# Fitting a nanobody to a helical patch of a Rap1a domain

How can a binder cover a greasy helical surface when charged and polar groups lie in and around it? Burying hydrocarbon is generally favourable, but a polar group stripped of water needs a new partner. This is the problem posed by a site on a Rap1a immunity protein domain-containing protein from Alphaproteobacteria, and the binder facing it is a nanobody (VHH). All structures and binding outcomes here are computed, not measured.

Target sequence: MKVRLAFAALLLCLGPQAGAQAPTQAPPARAWTVEKCSRYAQSWSEALSRFGREGLSAEFLSRHDAFLASGCRTRDVCPRSPQELALADVMTIAAMNAGAASSFVPFICRD

Starting nanobody: EVQLVESGGGLVQPGRSLTLSCAASGFTVSTSPMTWYRQAPGKQRELVAFIYGGLTFYADSVKGRFTISRDNAKNSIYLQMNSLRPEDTALYYCAATLSSDRSRPGGFRYWGQGTQVTVSS

Here is the predicted structure of the unmutated complex.
């Protein structure tokens, strides 16, 4: 099924939902840290739905879930497949668009 | 024998347009994630635009001004750059992510040599 309508707009945050984290504002410094991770997590959910899970390993997905649960603090999500590398590129763009530096993303491979 | 060759850069006045081309050989662009990056002097390389299948993504700094596209018959991707600003001055690189050979340094990413875009009066 071709779902061009929803997907064309998805990562663009078409109507950038204040998505809506407006009601959960914390003090400015904490609010920004929380807001960055929230925007990133929303973009991640949207990107996954558009890419599907083909080529995404359980380890990659589990490590990324742990990154989100840590409040976007860990740095041990290693992309290895072409789909994982593509998703990492998309999420780096999404982080930058959310006001984060490219170093915000967790995509680091360790031996 | 994967190669990426960028072209189309040059010196232009603010507000003008340029089209960059990236010709690929050794793989098929239609099935590979492709990215335009740029690097200004003294700055880190940054992602500009991404294409994979029917999906495109842009840095906010270029949204509405730049368009990435693909021509499968020419095995090429393009970056149409409109309303150029001095801040767009950079060396622009094409990159591809391929599924072959996870053992190589730098993972699966291949880079072109870059094409210079300079926007000034």
């Amino acid at each position: 099924m071709k779902v061009r309508l929803a997907f064309a707009a998805l990562l663009l945050c078409l109507g950038p939902q204040a998505g809506a984290q407006a009601p959960t504002q914390a003090p400015p410094a904490r609010a920004w840290t929380v807001e960055k991770c929230s925007r990133y997590a929303q973009s991640w959910s949207e990107a996954l739905s558009r890419f599907g899970r083909e080529g995404l390993s359980a380890e990659f997905l589990s490590r990324h879930d742990a990154f989100l649960a840590s409040g976007c603090r860990t740095r041990d999500v290693c992309p290895r497949s072409p789909q994982e590398l593509a998703l990492a590129d998309v999420m780096t763009i999404a982080a930058m668009n959310a006001g984060a530096a490219s170093s915000f993303v967790p995509f680091i491979c360790r031996d | 024998e994967v190669q990426l060759v960028e072209s189309g850069g040059g010196l232009v006045q603010p507000g003008r347009s340029l089209t960059l081309s990236c010709a690929a050989s050794g793989f098929t662009v239609s099935t590979s994630p492709m990215t335009w990056y740029r690097q200004a002097p003294g700055k880190q390389r940054e992602l500009v635009a991404f294409i994979y299948g029917g999906l495109t993504f842009y840095a906010d700094s270029v949204k509405g001004r730049f368009t990435i596209s693909r021509d499968n018959a020419k095995n090429s991707i393009y970056l149409q750059m409109n309303s150029l600003r001095p801040e767009d001055t950079a060396l622009y690189y094409c990159a591809a992510t391929l599924s072959s050979d996870r053992s190589r340094p730098g993972g699966f990413r291949y880079w072109g040599q870059g094409t210079q875009v300079t926007v000034s009066s």

Residues are numbered sequentially along each chain, not by an antibody scheme.

In the starting model, the binder's CDR2 residues Phe50, Tyr52, Leu55 and Phe57 cover a target patch that includes Arg50, Phe51, Ala86 and Val90. The binder's Tyr58 and Asp60 hydrogen-bond to target Asn97, while CDR3 reaches target Arg80, Leu85 and Asp89. Each mutant is made from the best design so far and compared with it.

## CDR3 and the CDR2 contact with the helices

Does S99A compromise recognition of the target?

Result: No, predicted recognition is about the same. Binder Ser99, in CDR3, only grazes target Pro82, and alanine only grazes target Leu85. The hydroxyl appears to contribute little, and the edit is not kept.

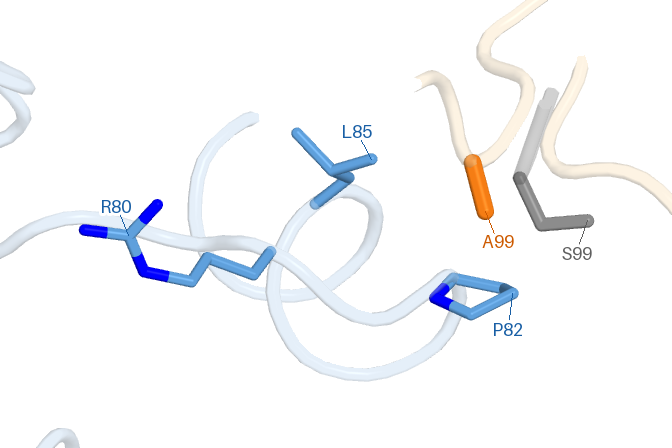
S99A near target Arg80, Pro82 and Leu85, with the old binder laid onto the new pose, the old side chain gray, the new one orange and target residues blue. In every panel, a dashed line is a polar contact in that particular model; the discussion ignores those that don't recur across predictions.

Which label suits R109S: beneficial, detrimental or neutral?

Result: Detrimental, by prediction. Binder Arg109, in CDR3, forms a salt bridge with target Asp89. Serine is short and uncharged, and the mutant cannot be placed reliably on the target. Loss of the charge pair is the likely cause, and arginine stays.

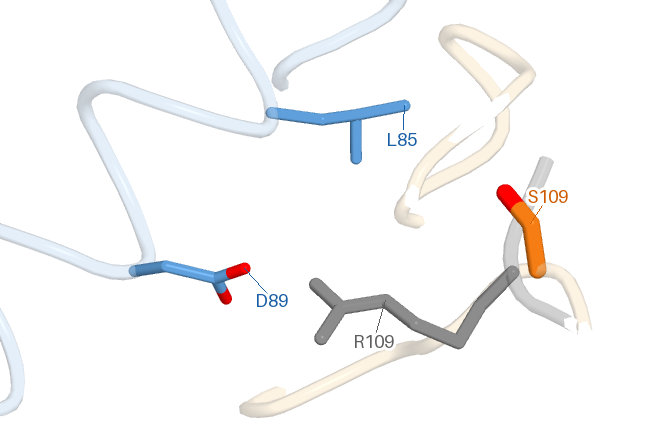
R109S laid onto the earlier design's pose, beside target Leu85 and Asp89.

How does F50M alter the interaction between binder and target?

Result: It leaves the modelled interaction about as strong. Binder Phe50 lies against target Phe51, Ala86, Asp89 and Val90, whereas methionine keeps only Ala86 and Val90. A flexible hydrophobic chain seems an adequate substitute in this setting, but it brings no gain and is not adopted.

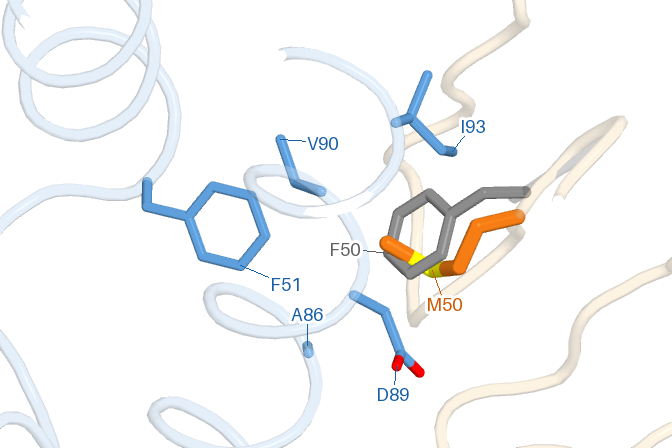
F50M among target Phe51, Ala86, Asp89, Val90 and Ile93.

How is the thermodynamic favourability of binding affected by R109I?

Result: It is predicted to go down sharply. Isoleucine cannot reproduce the binder's salt bridge to target Asp89, and no trustworthy binding arrangement emerges. Hydrocarbon bulk is apparently no replacement for a positive charge facing a carboxylate, and the starting design stands.

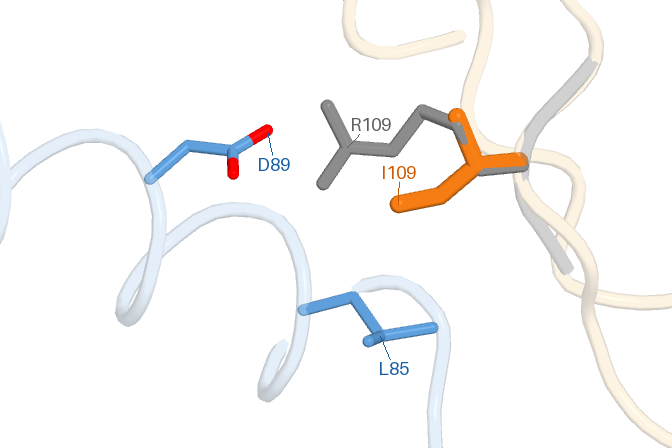
R109I superimposed on the earlier design's pose, with target Leu85 and Asp89.

## Both sides of the hydrophobic patch

Is L55I+T97V+S99A worth making?

Result: Probably, yes. A gain in binding is predicted, and this mutant becomes the best design so far. In CDR2, binder Ile55 rests on target Arg50 and Phe51 just as leucine does. In CDR3, Val97 keeps threonine's contact with target Leu85 and adds Pro82, which binder Ala99, like serine, merely brushes. The binder's framework residue Leu47 also gains contact with target Asp89.

Valine has nearly the shape of threonine, with a methyl in place of the hydroxyl, which plausibly suits nonpolar proline and leucine neighbours. Still, although S99A alone is about neutral, nothing separates the other edits, so the credit belongs to the set.

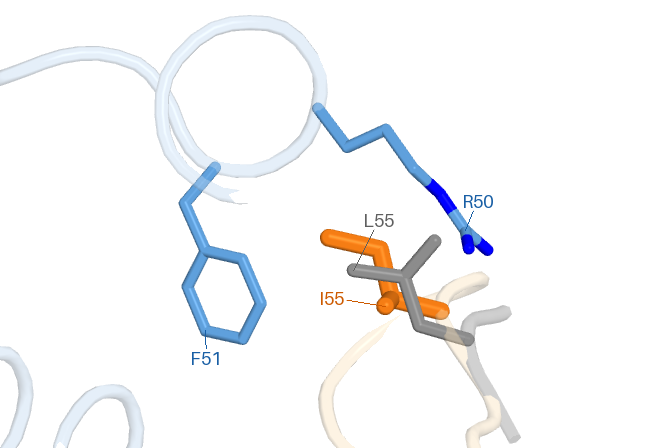
L55I beside target Arg50 and Phe51.

With those edits in place, does an F50M mutant still hold onto the target as well?

Result: No, it is predicted to hold on far less well. Of the target residues under the Phe50 ring, methionine retains only Ala86, losing Phe51, Asp89 and Val90, and the binder shifts position. Phenylalanine stays. The same edit is tolerated in the starting design, so tolerance in one background need not carry over to another.

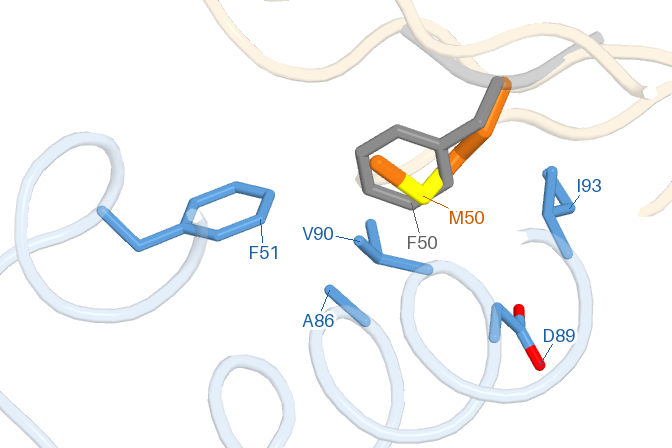
F50M with target Phe51, Ala86, Asp89, Val90 and Ile93 around it.

Does R109L compromise recognition of the target?

Result: Yes, predicted recognition is severely compromised. Leucine offers target Asp89 neither a charge nor a hydrogen-bond donor, and the modelled complex becomes uncertain. The revised packing elsewhere does not seem to make the salt bridge dispensable, and the edit is dropped.

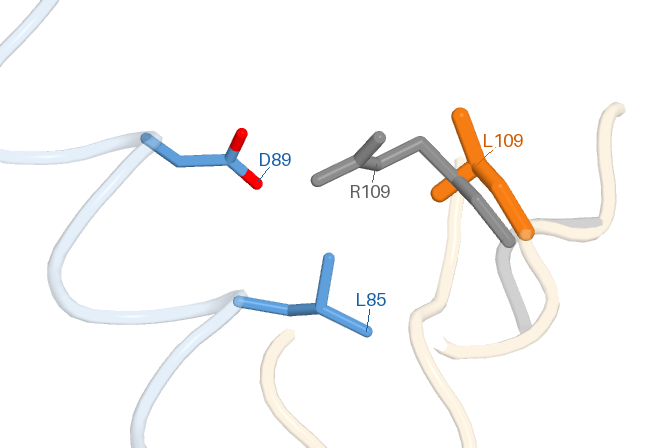
R109L laid onto the earlier design's pose, near target Leu85 and Asp89.

In this newer background, is R109I beneficial, detrimental or neutral?

Result: Strongly detrimental in the prediction. As in the starting design, trading the binder's charged partner for target Asp89 for a branched hydrocarbon leaves no dependable docking. Unlike F50M, this edit fares alike in both backgrounds, and Arg109 remains.

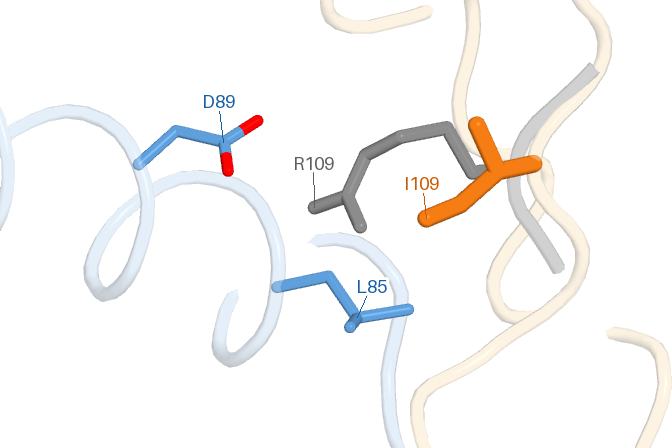
R109I overlaid on the earlier design's pose, next to target Leu85 and Asp89.

How does Y52L+L98N+R109Q alter the interaction with the target?

Result: The computed interaction is greatly diminished. Before the edits, binder Tyr52 sits against target Phe51 and Ala86, binder Leu98 in CDR3 skims target Pro82, and binder Arg109 pairs with target Asp89. Afterwards, the placement is too uncertain to assign contacts. Glutamine is polar but neutral, so the lost charge could be enough to explain this, though the other edits may share the blame. None is kept.

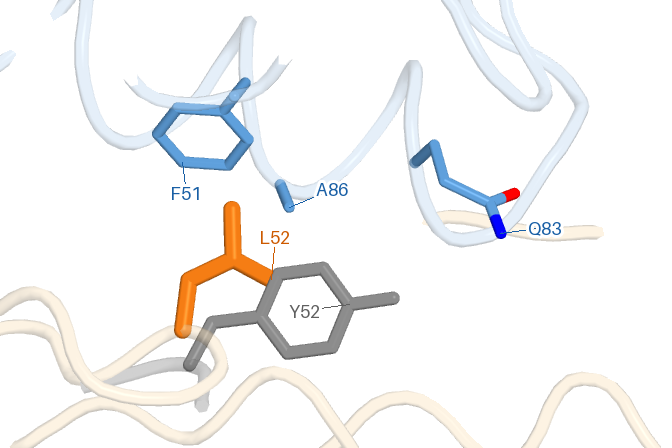
Y52L laid onto the earlier design's pose, with target Phe51, Gln83 and Ala86.

How is the thermodynamic favourability of binding affected by F50W?

Result: It is expected to go down steeply. Tryptophan meets the same target residues as phenylalanine: Phe51, Ala86, Asp89 and Val90. The differences lie nearby. Binder Tyr52 loses target Phe51, and binder Ile55 and Phe57 both lose target Arg50, although Phe57 picks up target Phe51. The larger ring probably disturbs the fit of the rest of CDR2, and Phe50 is retained.

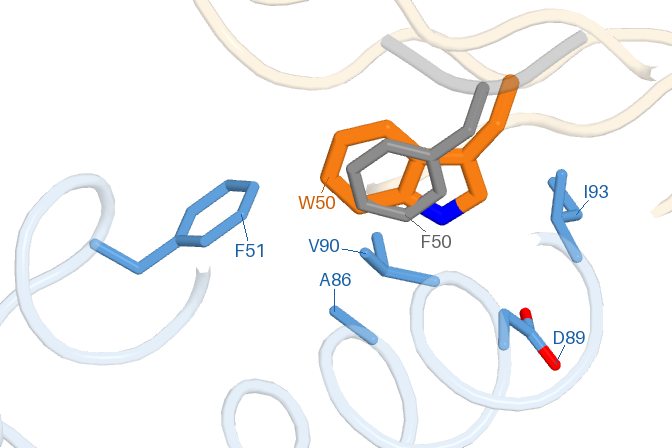
F50W among target Phe51, Ala86, Asp89, Val90 and Ile93.

## The polar contacts of CDR2 and CDR3

Is Y58L+G106D+G107D worth making?

Result: Probably not; binding is predicted to fall a long way. Binder Tyr58 makes a backbone hydrogen bond to target Asn97, while leucine only brushes target Ile93 and Asn97. In CDR3, Gly106 grazes target Arg80, and Gly107 hydrogen-bonds to it backbone to backbone. Neither aspartate keeps a steady target contact, so an acid placed near an arginine does not guarantee a salt bridge.

Binder Leu47 also loses target Asp89, and new contacts from binder Tyr52 to target Gln83 and binder Phe108 to target Leu85 do not compensate. Adjacent negative charges may reshape the loop, but the edits cannot be judged separately, and all are discarded.

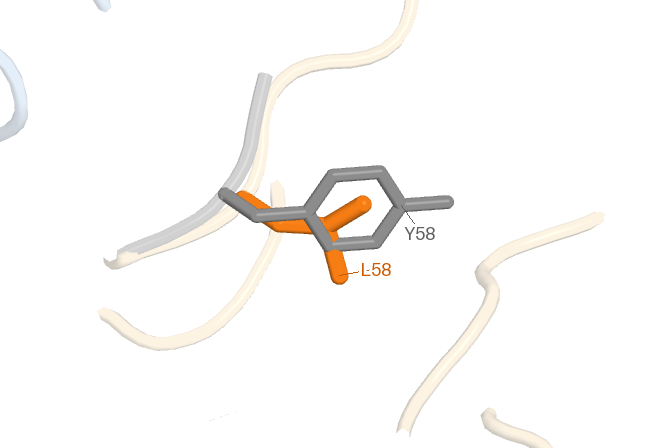
Y58L, with no target residue close enough to be drawn.

Does the Y58V mutant still hold onto the target as well as before?

Result: No, it is modelled to hold on less well. The binder's backbone hydrogen bond to target Asn97 survives the change to valine, so the contacts do not explain the loss. Tyrosine might help support the nanobody's local structure, and it stays.

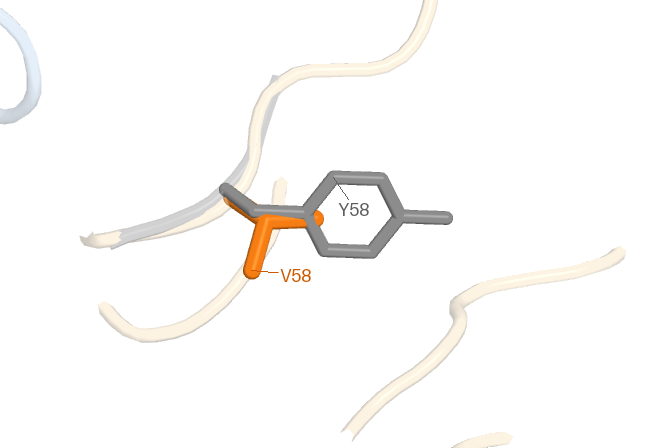
Y58V, shown without target residues because none lies near enough.

Does R109M compromise recognition of the target?

Result: Yes, predicted recognition suffers badly. Methionine mimics some of arginine's length and flexibility but lacks the charged tip that meets target Asp89, and the binder finds no well-defined position. Reach alone appears insufficient, and the edit is set aside.

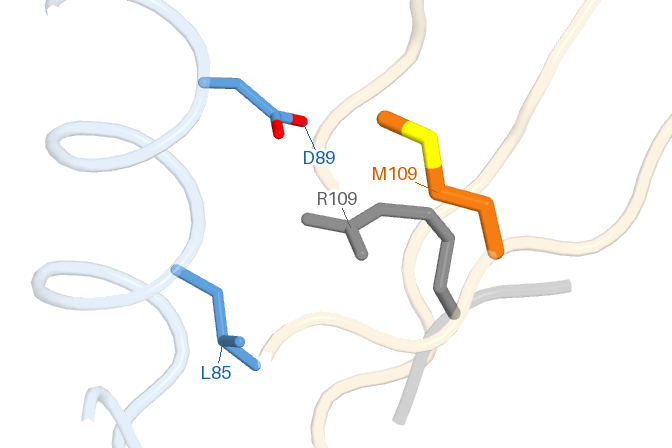
R109M beside target Leu85 and Asp89.

Which label suits G107A: beneficial, detrimental or neutral?

Result: Beneficial, by prediction, and the edit is carried forward. Binder Ala107 preserves glycine's hydrogen bond with the backbone of target Arg80 and now also nestles against target Ser81 and Pro82. The added methyl probably fills a little free space, and it may also reduce the flexibility that the loop gives up on binding.

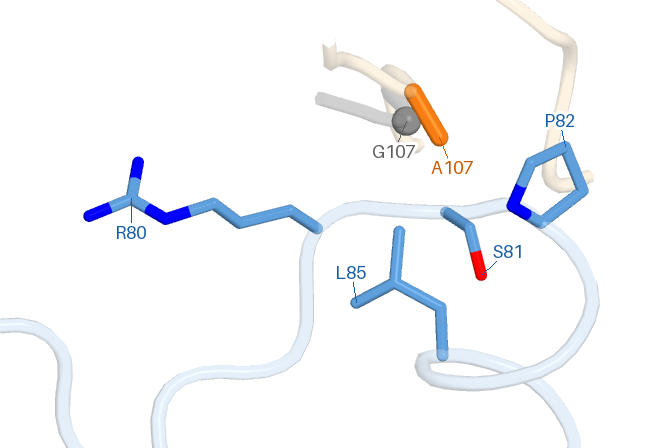
G107A with target Arg80, Ser81, Pro82 and Leu85.

## Around target Phe51 and Val90

How does F57V alter the interaction between binder and target?

Result: The predicted interaction is enhanced, and this mutant becomes the best design so far. Before the edit, binder Phe57 leans on target Arg50 and Val90. Valine keeps Val90, gives up Arg50 and engages target Ile93. A compact branched side chain may fit these aliphatic neighbours better than a broad ring does.

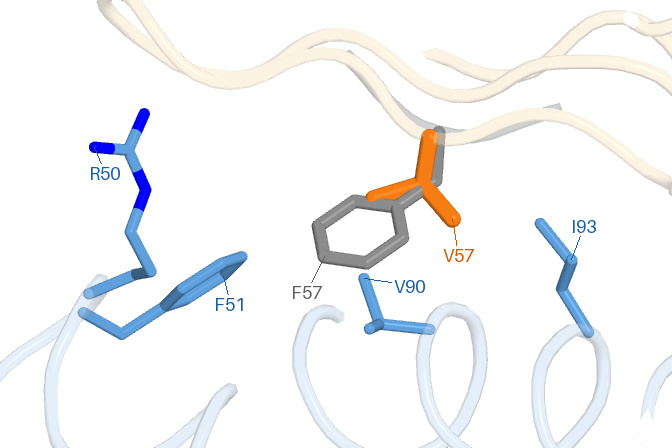
F57V with target Arg50, Phe51, Val90 and Ile93.

How is the thermodynamic favourability of binding affected by P33F+V97I+R109I?

Result: It is computed to drop greatly. The nanobody docks differently: binder position 33, in CDR1, moves from target Ala86 to Arg50, and binder position 97 leaves target Pro82 and Leu85 for Phe51 and Val90. Binder Ile109 touches target Ala86 and Asp89 but cannot form a salt bridge. R109I alone is very damaging in earlier backgrounds, making it a likely contributor, while the effects of the bulkier residues at 33 and 97 remain unresolved. No edit is kept.

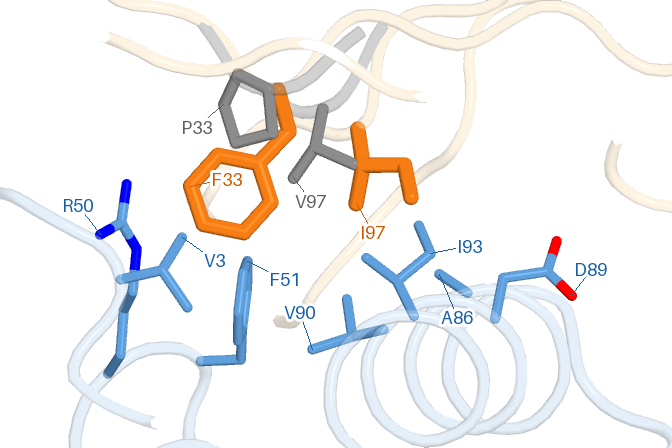
V97I and P33F, with the old binder laid onto the new pose, among target residues including Arg50, Phe51, Ala86 and Val90.

Is Y52V worth making?

Result: Probably not; a large fall in binding is predicted. Binder Tyr52 spans target Phe51 and Ala86, whereas valine reaches only Phe51. The ring-to-valine exchange that helps at position 57 seems to leave this position too short to bridge its partners, and tyrosine is retained.

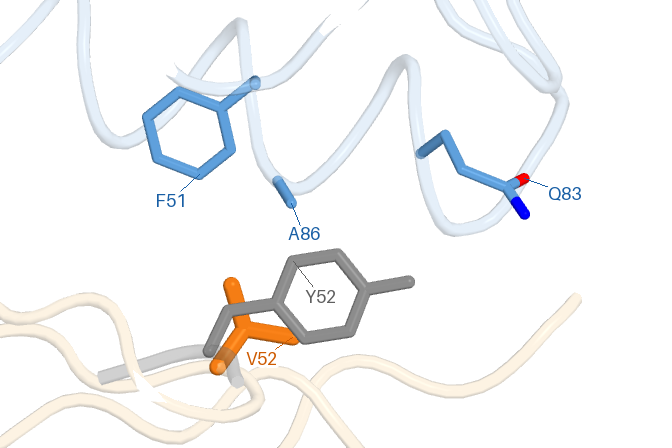
Y52V near target Phe51, Gln83 and Ala86.

## The whole interface

The best design overall carries L55I+F57V+T97V+S99A+G107A. It is predicted to bind far better than the starting nanobody, and its interface is modelled with confidence.

Final nanobody: EVQLVESGGGLVQPGRSLTLSCAASGFTVSTSPMTWYRQAPGKQRELVAFIYGGITVYADSVKGRFTISRDNAKNSIYLQMNSLRPEDTALYYCAAVLASDRSRPGAFRYWGQGTQVTVSS

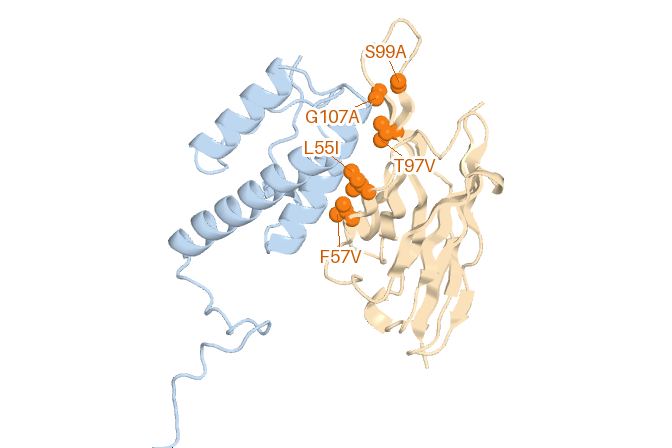
The final complex, with the target pale blue, the binder pale orange and side chains that differ from the start as orange spheres.

What does this target want from a binder? Most consistently, the predictions favour arginine at binder position 109, opposite target Asp89. They also favour an aromatic core, with binder Phe50 and Tyr52 covering target Phe51 and Ala86.

Around that core they favour compact nonpolar side chains: binder Val57 against target Val90 and Ile93, and binder Ala107 against target Ser81 and Pro82. Binder Ile55, Val97 and Ala99 fit this pattern but are supported only as a group. The preferred model also keeps hydrogen bonds from binder Tyr58 and Asp60 to target Asn97, and from the binder's Ala107 backbone to target Arg80.

In the binder, the predictions argue against uncharged residues at 109, tryptophan at 50, valine at 52 or 58, and the combination of Leu58 with aspartates at 106 and 107. Methionine at 50 is also best avoided, since its predicted effect ranges from neutral to very harmful depending on the surrounding sequence.